Client: The target is a type II toxin-antitoxin system RelE/ParE family toxin from Streptococcus, possibly just one domain of it: MDRYKVELAPEVFEQIQSIKNYITVVLQSLVNADRTVERIFDDLERLELFPERGFDADEKVGVQLSKHVKSRGISISKGSYLAFYTIKEDEKLVYVTHLVSSKSDYASLFKL

The starting design is an antibody Fv: VH: EVQLVESGGGLVKPGGSLKLSCAASGFTFSDYKMSWVRQTPEKRLEWVAMITTSFNLEYYPDSVKGRFTISRDNAKNTLYLQMSSLRSEDTAMYYCAREEHDVGFDYWGQGTLVTVSS VL: DIQMTQSPASQSASLGESVTITCLASQTVDNELAWYQQKPGKSPQLLIYAASNLFDGVPSRFSGSGSGTKFSFKISSLQAEDFVSYYCQQYDELPLTFGGGTKLEIK

A model of the two together, with the target as the first chain:
């Protein structure tokens, strides 16, 4: 089966750092920050295979996230976060555009 | 046919350095996570390094972090392990192993022996 | 770190018998658990992945079960070539960790 390259938008790197900081400061010894970050990266790399299996992100958030390509989503880090991404089939590229807490009001981030 | 062939093992004194190589063939090397796994004289298996695919991330357990560096050359289908500050507890057979998503280590090389002794 | 406690460390059995080997994880690894066979002088070879799936080419007398923290590996109708060593391994999270191994010996 075809394999894809996975790339992350700059905003996703920022969100990963924010998650690490939150775990370190707020959750401290209750959750291992480094282990969580490692799991996030591993789950994002799994998009190299069968990225079309992700759910319809536009339907999930209630708006069209991208004008020209369908956005997909997956649950990552054992359900703690959602990653939204697009697929450029001609380049075999998965581009991760957003990483949000599954418990946040993430739909409000995309509404005007 | 998937093949992984390690080389570069040998006898080295404590504090010394050694670089291992693993030649890969029979598959698209750049598509797979690659690891080094060692087996001690007591027959314990220990994972010691991993290098990923799209993000090219390197991971290590605390026992070797800062002393070992994994790298890959996808153009040459070769995996490397640079070992430094070697200790007697690093004595082991070192295996190159391929990881398939959700499967674990599906193919292993034959191993190369590293002996750290004064 | 997830500790994998494998038991027994050694087991004697006769041809044609069945044996069961157990691995306990110190925390859940869901189903991300593999079993390996290692013949003397050889590298480990994958037998079971995702706790219960046979890897390609593995005889059906090998089976695995379990999820979460407790996993079992069974060999039915032992053959002469089965009296070697076996290891479990979790690949749910880093660092990847192995059980201590089980050496199966013929009576």
């Amino acid at each position: 089966m075809d394999r894809y390259k996975v790339e992350l938008a700059p905003e996703v790197f920022e969100q990963i750092q924010s998650i690490k900081n939150y775990i370190t400061v707020v959750l401290q010894s209750l959750v291992n920050a480094d282990r969580t970050v490692e799991r996030i990266f591993d789950d994002l790399e799994r998009l190299e295979l069968f990225p079309e299996r992700g759910f319809d992100a536009d339907e999930k958030v209630g708006v069209q996230l991208s004008k020209h390509v369908k956005s997909r989503g997956i649950s990552i880090s054992k359900g703690s976060y959602l990653a939204f991404y697009t697929i450029k089939e001609d380049e075999k590229l998965v581009y991760v555009t957003h990483l949000v807490s599954s418990k946040s009001d993430y739909a409000s981030l995309f509404k005007l | 046919e998937v093949q992984l062939v390690e080389s570069g093992g040998g006898l080295v004194k404590p504090g010394g350095s050694l670089k291992l190589s693993c030649a890969a063939s029979g598959f698209t090397f750049s598509d797979y996570k690659m690891s080094w796994v060692r087996q001690t004289p007591e027959k314990r298996l220990e994972w010691v390094a991993m290098i990923t695919t799209s993000f090219n991330l390197e991971y290590y357990p605390d026992s070797v972090k800062g002393r070992f560096t994994i790298s890959r050359d996808n153009a040459k289908n070769t995996l490397y392990l640079q070992m430094s500050s070697l200790r007697s507890e690093d004595t082991a057979m070192y295996y190159c192993a391929r990881e398939e998503h959700d499967v674990g280590f599906d193919y292993w090389g034959q191993g190369t022996l590293v002996t750290v002794s004064s | 770190d997830i500790q994998m406690t494998q038991s027994p460390a050694s087991q004697s059995a006769s041809l044609g018998e069945s044996v069961t080997i157990t691995c306990l994880a110190s925390q859940t690894v869901d189903n991300e658990l593999a079993w390996y066979q290692q013949k003397p002088g050889k590298s480990p070879q994958l037998l079971i992945y995702a706790a219960s799936n046979l890897f390609d080419g593995v005889p059906s007398r090998f089976s695995g079960s379990g999820s979460g923290t407790k996993f079992s590996f069974k060999i039915s109708s032992l053959q002469a070539e089965d009296f070697v060593s076996y290891y479990c391994q979790q690949y749910d999270e880093l660092p990847l960790t192995f059980g201590g191994g089980t050496k199966l010996e013929i009576k």

How does it sit?

Consultant: The structures and binding effects here all come from computation, and none is measured. Numbering runs sequentially along each chain; antibody residues are labelled heavy or light, and all others are the target's.

CDR-H2 lies where a target strand meets an acidic helix. Heavy F55 nestles against V6, L8, F41, L44 and E45, while heavy T52, T53 and S54 share hydrogen bonds to E45, E48 and the V6 backbone. Heavy D31 and E100 form salt bridges with R3, and heavy K33 with D42. Light-chain carboxylates reach R35, R39, R46 and K78.

Client: Which way does affinity shift with F to Y at heavy position 55 and D to L at light position 92?

Consultant: Sharply downward, by prediction. The tyrosine touches L8, F13 and F41 but leaves V6, L44 and E45, and the pose shifts. Its hydroxyl may suit that greasy patch poorly, though light L92 also gives up a salt bridge to K78.

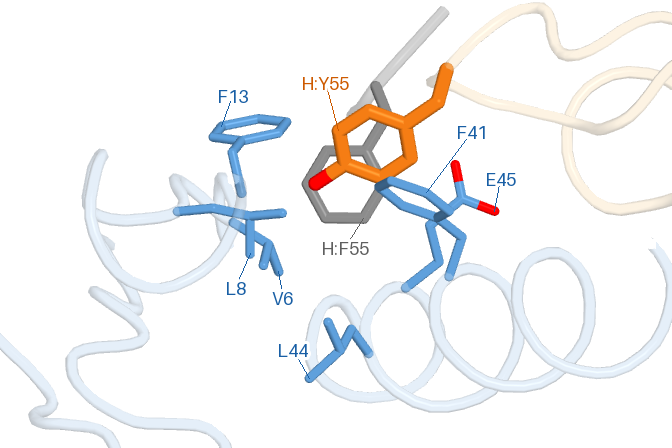
Heavy F55Y near target V6, L8, F13, F41, L44 and E45, with the old side chain gray, the new one orange and target residues blue. Throughout, dashed lines are the polar contacts of just the one model drawn; the discussion ignores those that don't recur across predictions.

Client: Are S to A at heavy position 54 and F to W at heavy position 55 likely to hurt the interaction?

Consultant: Yes, a large loss is predicted. Tryptophan keeps the phenylalanine's partners, but alanine has no hydroxyl, and that position's hydrogen bonds to V6 and E48 vanish. The pose moves too, perhaps through lost anchoring, added bulk or both.

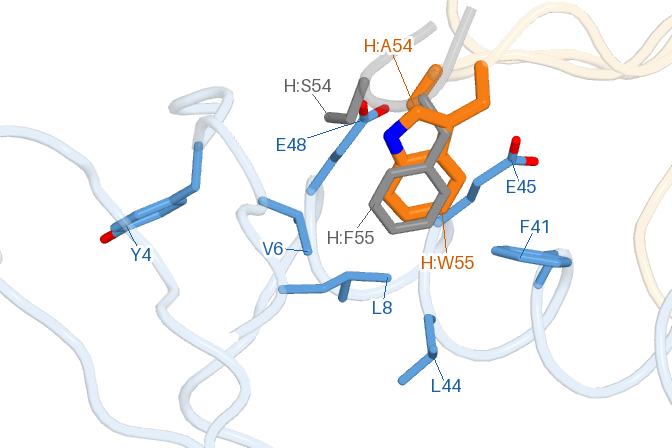
Heavy F55W and S54A with target Y4, V6, L8, F41, L44, E45 and E48.

Client: Is binding diminished by Y to K at heavy position 32 and E to P at light position 93?

Consultant: Yes, greatly, in the model. Heavy Y32 rests against R3, whereas lysine finds no stable partner. Light P93 still touches R35 but cannot replace the glutamate's salt bridges to R35 and R39. Both substitutions make the antibody more positive near target arginines, a plausible cost.

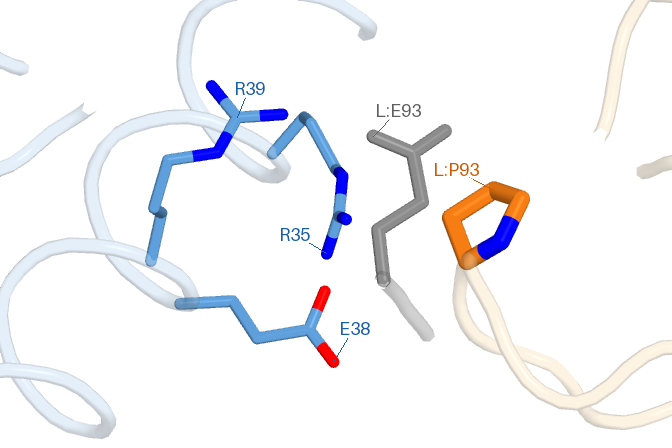
Light E93P with target R35, E38 and R39.

Client: Predict the direction for F to W at heavy position 55 with E to D at heavy position 100.

Consultant: Downward; affinity likely drops. Tryptophan again keeps the same neighbours. The shorter aspartate loses the salt bridge to R3, and heavy D31 loosens its hold there too. Reach may matter, but the larger ring could share the blame.

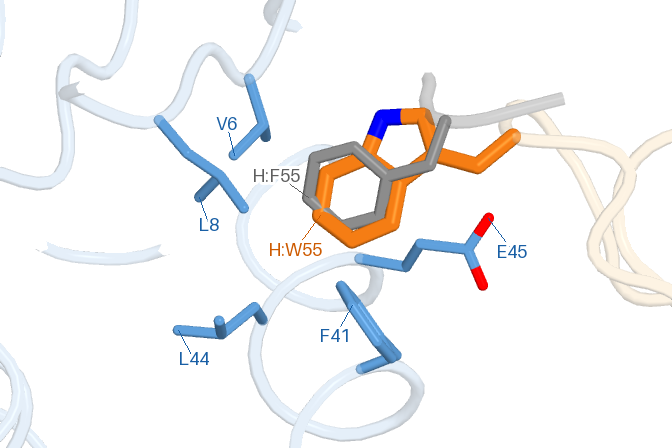
Heavy F55W with target V6, L8, F41, L44 and E45.

Client: Would S to D at heavy position 54 and D to K at light position 92 hurt?

Consultant: Yes, predicted binding falls steeply. No reliable pose emerges, so new contacts are unknown. Aspartate would put negative charge where serine bonds to E48, and lysine would face K78, the former partner of light D92. Repulsion is plausible at both sites.

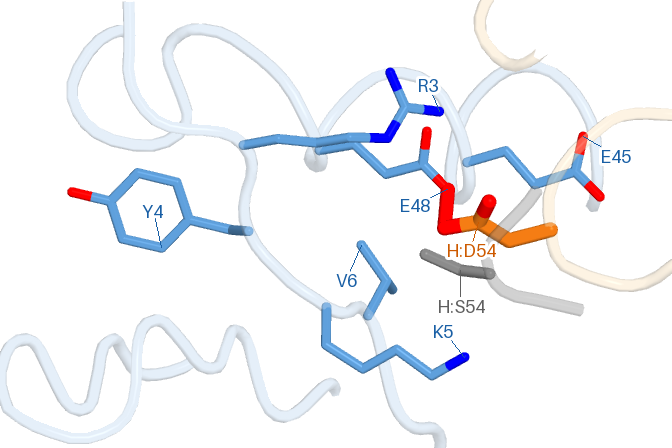
Heavy S54D with target R3, Y4, K5, V6, E45 and E48.

Client: Is binding diminished with T to R at heavy position 52 and F to K at heavy position 55?

Consultant: Yes, severely, as computed, and the model cannot place the antibody with confidence. Positive charge might seem right for an acidic helix, but arginine is much bulkier than the threonine bonded to E45, and lysine is a poor replacement for a ring among hydrophobic residues.

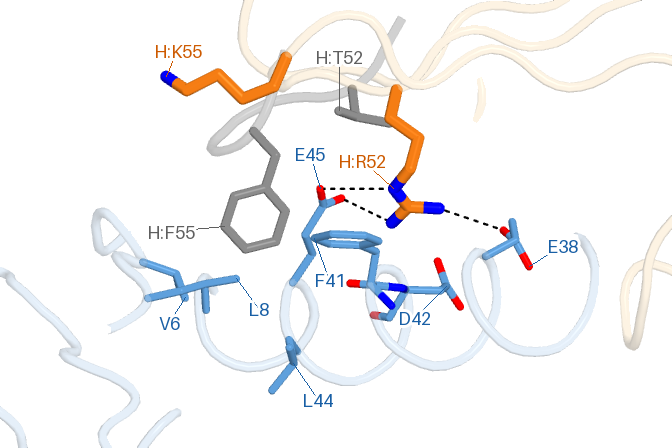
Heavy T52R and F55K with target V6, L8, E38, F41, D42, L44 and E45.

Client: Where does affinity go with F to R at heavy position 55 and E to K at heavy position 100?

Consultant: Far downward, the model suggests, again without a dependable pose. Arginine would bring charge into the hydrophobic patch, and lysine would presumably repel R3 where glutamate attracts it.

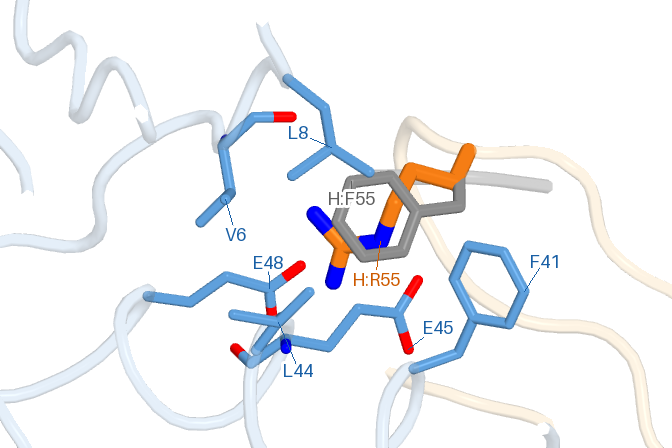
Heavy F55R, laid onto the parent's pose, with target V6, L8, F41, L44, E45 and E48.

Client: Do Y to D at heavy position 32 and T to I at light position 28 harm the interaction?

Consultant: Yes, the expected loss is large, and the pose is uncertain. Light T28 only grazes K78, while heavy Y32 lies against R3. Both charges tried at heavy 32 appear in weaker designs, hinting that the ring matters, though neither is tested alone.

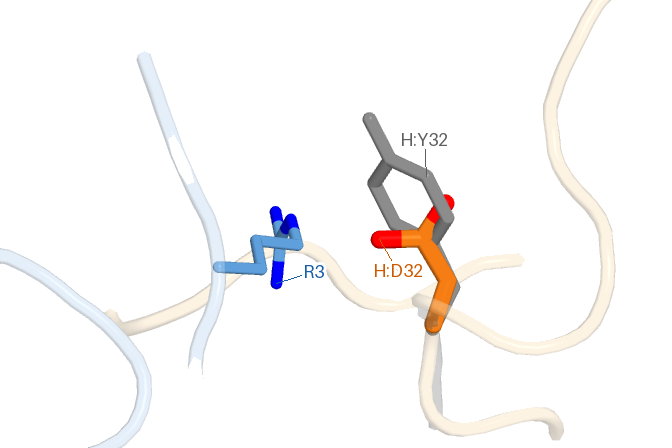
Heavy Y32D, laid onto the parent's pose, with target R3.

Client: Is binding diminished by Y to V at heavy position 59 and P to R at light position 95?

Consultant: No, it is predicted to be enhanced. Valine keeps the tyrosine's contact with E38. Light P95 has no lasting contact, but arginine reaches E38 and forms a salt bridge, which may outweigh its nearness to the positive R35. Heavy L57 also gains contact with E38, and light L94 with D42, although light E93 lets go of R35. Both substitutions enter the parent sequence.

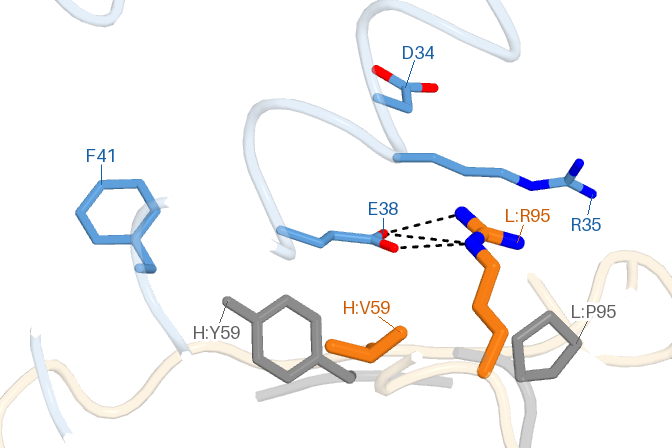
Light P95R and heavy Y59V with target D34, R35, E38 and F41.

Client: Predict the shift for H to R at heavy position 101 and D to I at light position 92.

Consultant: Upward; affinity likely rises. In the current parent, histidine lies against E45 and R46. Arginine, longer and reliably charged, bridges to D42 and E45 despite having R46 close by. Light I92 abandons the aspartate's bridges to R39 and K78, and bridges elsewhere to R3, R46 and K78 go too. Pairing with the acidic helix seems worth more, and light D92 looks dispensable here. Both substitutions carry forward.

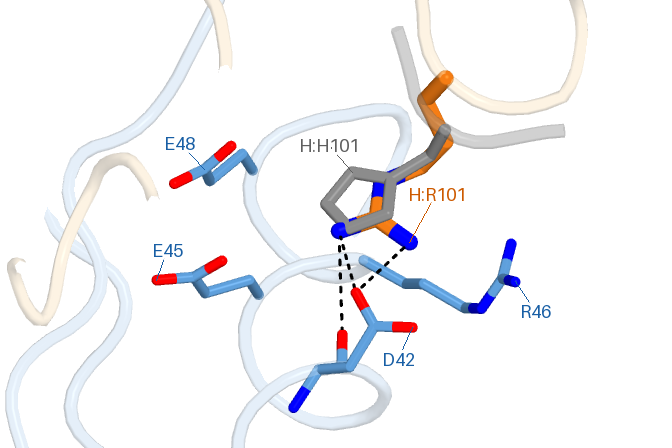
Heavy H101R with target D42, E45, R46 and E48.

Client: Are L to F at heavy position 57 and V to I at light position 29 likely to hurt?

Consultant: No, the modelled interaction stays about the same. Phenylalanine adds V37 to the leucine's contacts with E38 and F41, without evident benefit, and light position 29 stays off the target either way. The parent sequence is unchanged.

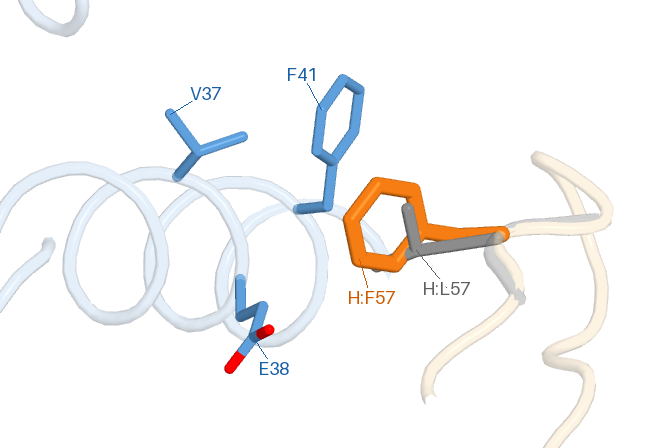
Heavy L57F with target V37, E38 and F41.

Client: Is binding diminished with V to K at heavy position 59 and R to W at light position 95?

Consultant: Yes, markedly, by prediction. Lysine loses the valine's faint contact with E38. Tryptophan leans on R35 but cannot form the arginine's salt bridge to E38. Framework bridges from heavy K65 to D34 and light D1 to R35 also disappear, so this whole edge appears to loosen.

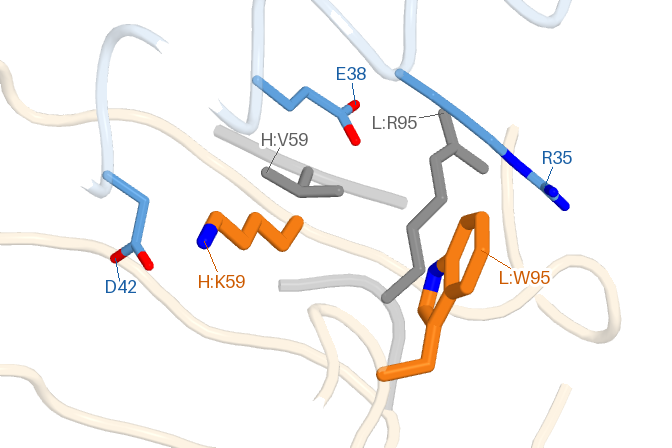
Light R95W and heavy V59K with target R35, E38 and D42.

Client: Which direction follows R to N at heavy position 101 and L to G at light position 94?

Consultant: Steeply downward in the model, which offers no trustworthy pose. Asparagine lacks the charge that pairs with D42 and E45, and glycine removes the side chain resting on E38 and D42. Both probably weaken the hold on the helix.

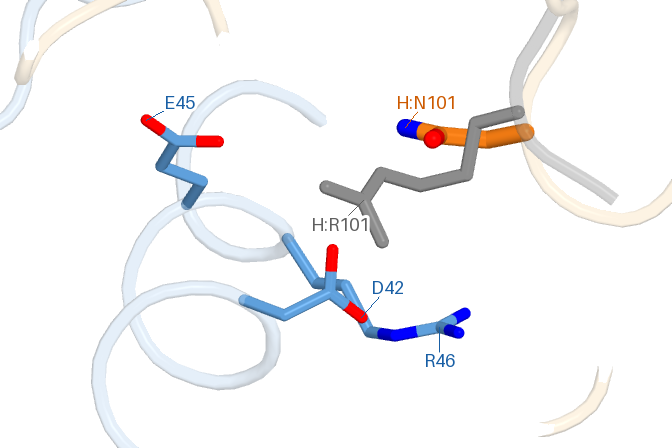
Heavy R101N with target D42, E45 and R46.

Client: Would E to F at heavy position 99 and E to Y at light position 32 hurt?

Consultant: No, they are expected to help, and both join the parent sequence. Neither position touches the target consistently, before or after, so direct contacts don't explain the gain. Heavy K33 switches its salt bridge from D42 to E45, and heavy S54 and V59 settle against E45 and E38 respectively. Shedding two negative charges opposite an acidic surface may contribute.

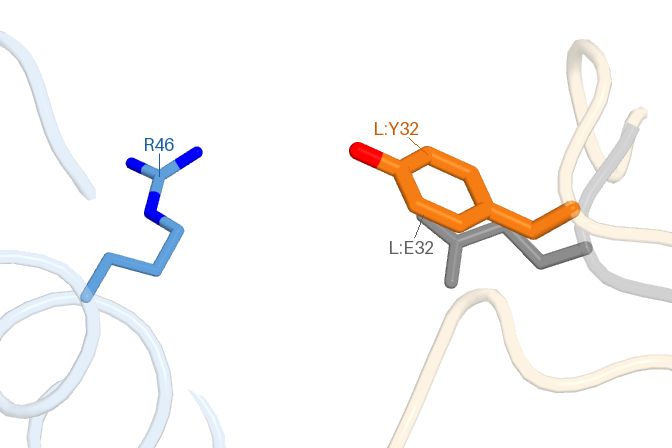
Light E32Y with target R46.

Client: Is binding diminished by R to H at heavy position 101 and R to P at light position 95?

Consultant: Yes, computed binding is far weaker. Both substitutions restore starting residues. Histidine hydrogen-bonds to D42 in place of a salt bridge, and proline loses E38 and merely brushes R39. This supports the value of the two arginines together, without separating their shares.

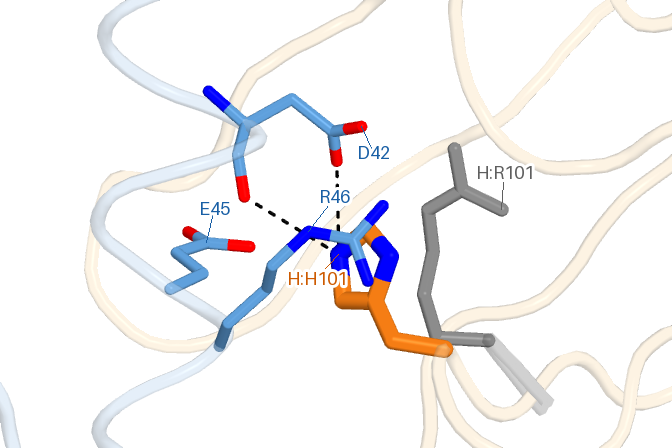
Heavy R101H with target D42, E45 and R46.

Client: Predict the effect of D to E at heavy position 31 and S to Q at heavy position 54.

Consultant: Downward; affinity likely drops. Glutamate preserves the contacts with R3. Glutamine keeps most of the serine's bonds and adds one to the Y4 backbone, but backbone hydrogen bonds from heavy 54 to E48 and heavy T53 to E45 are lost. The longer side chain may disturb a close fit, though this step does not isolate it.

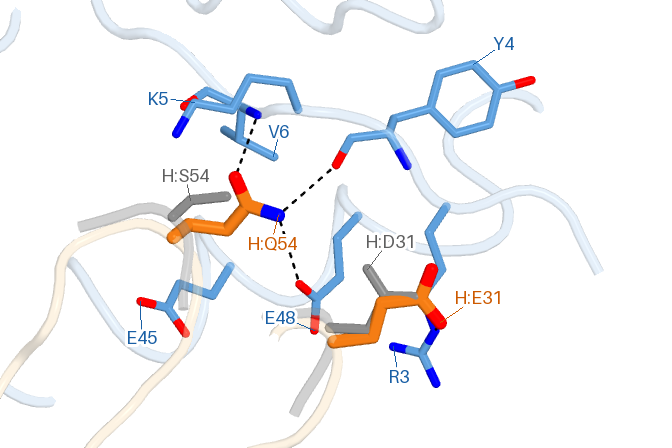
Heavy S54Q and D31E with target R3, Y4, K5, V6, E45 and E48.

Client: Are D to E at heavy position 31 and K to T at heavy position 33 likely to hurt?

Consultant: Yes, predicted binding weakens. Heavy E31 again holds R3, but threonine loses the lysine's salt bridge to E45, even as heavy R101 picks up that partner. The missing charge is a reasonable suspect, yet heavy E31 appears in both of these weaker designs and cannot be cleared.

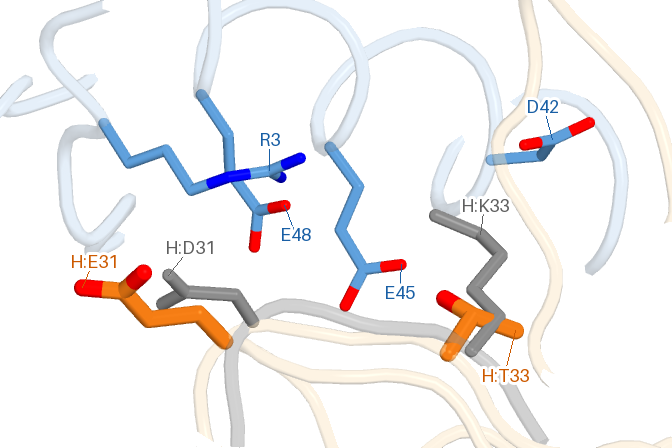
Heavy D31E and K33T with target R3, D42, E45 and E48.

Client: Which design comes out best overall?

Consultant: The parent sequence carrying heavy V59, F99 and R101 with light Y32, I92 and R95. It is predicted to bind far better than the start, with a confidently modelled interface: VH: EVQLVESGGGLVKPGGSLKLSCAASGFTFSDYKMSWVRQTPEKRLEWVAMITTSFNLEVYPDSVKGRFTISRDNAKNTLYLQMSSLRSEDTAMYYCARFERDVGFDYWGQGTLVTVSS VL: DIQMTQSPASQSASLGESVTITCLASQTVDNYLAWYQQKPGKSPQLLIYAASNLFDGVPSRFSGSGSGTKFSFKISSLQAEDFVSYYCQQYIELRLTFGGGTKLEIK

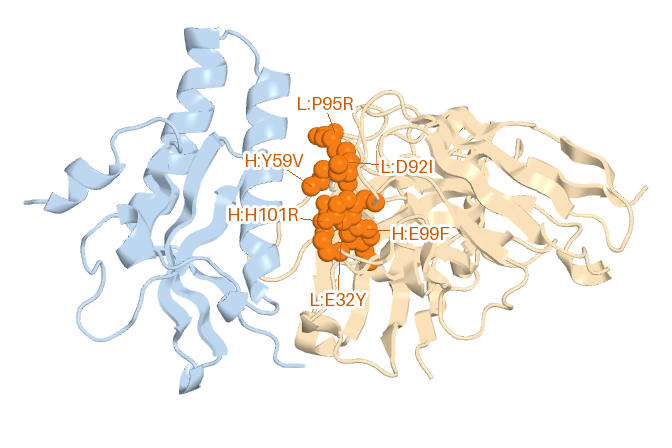
The whole final complex, with the target pale blue, the binder pale orange and side chains that differ from the start as orange spheres.

Client: What does this target want from a binder?

Consultant: The predictions favor phenylalanine at heavy 55, against V6, L8, F41 and L44, beside small hydroxyl-bearing residues at heavy 52 to 54 that bond to E45, E48 and the V6 backbone. They favor long positive side chains along the acidic helix: light R95 for E38, heavy R101 for D42 and heavy K33 for E45. At the edges, heavy D31 and E100 pair with R3, light E93 pairs with R35, and light L94 covers D42. Heavy 57 appears to accept leucine or phenylalanine.

They disfavor charge or a larger ring at heavy 55, bulk or charge at heavy 52 and 54, charge in place of heavy Y32, and removing the positive groups that face the helix. Because the substitutions come in pairs, each single-position preference remains an inference.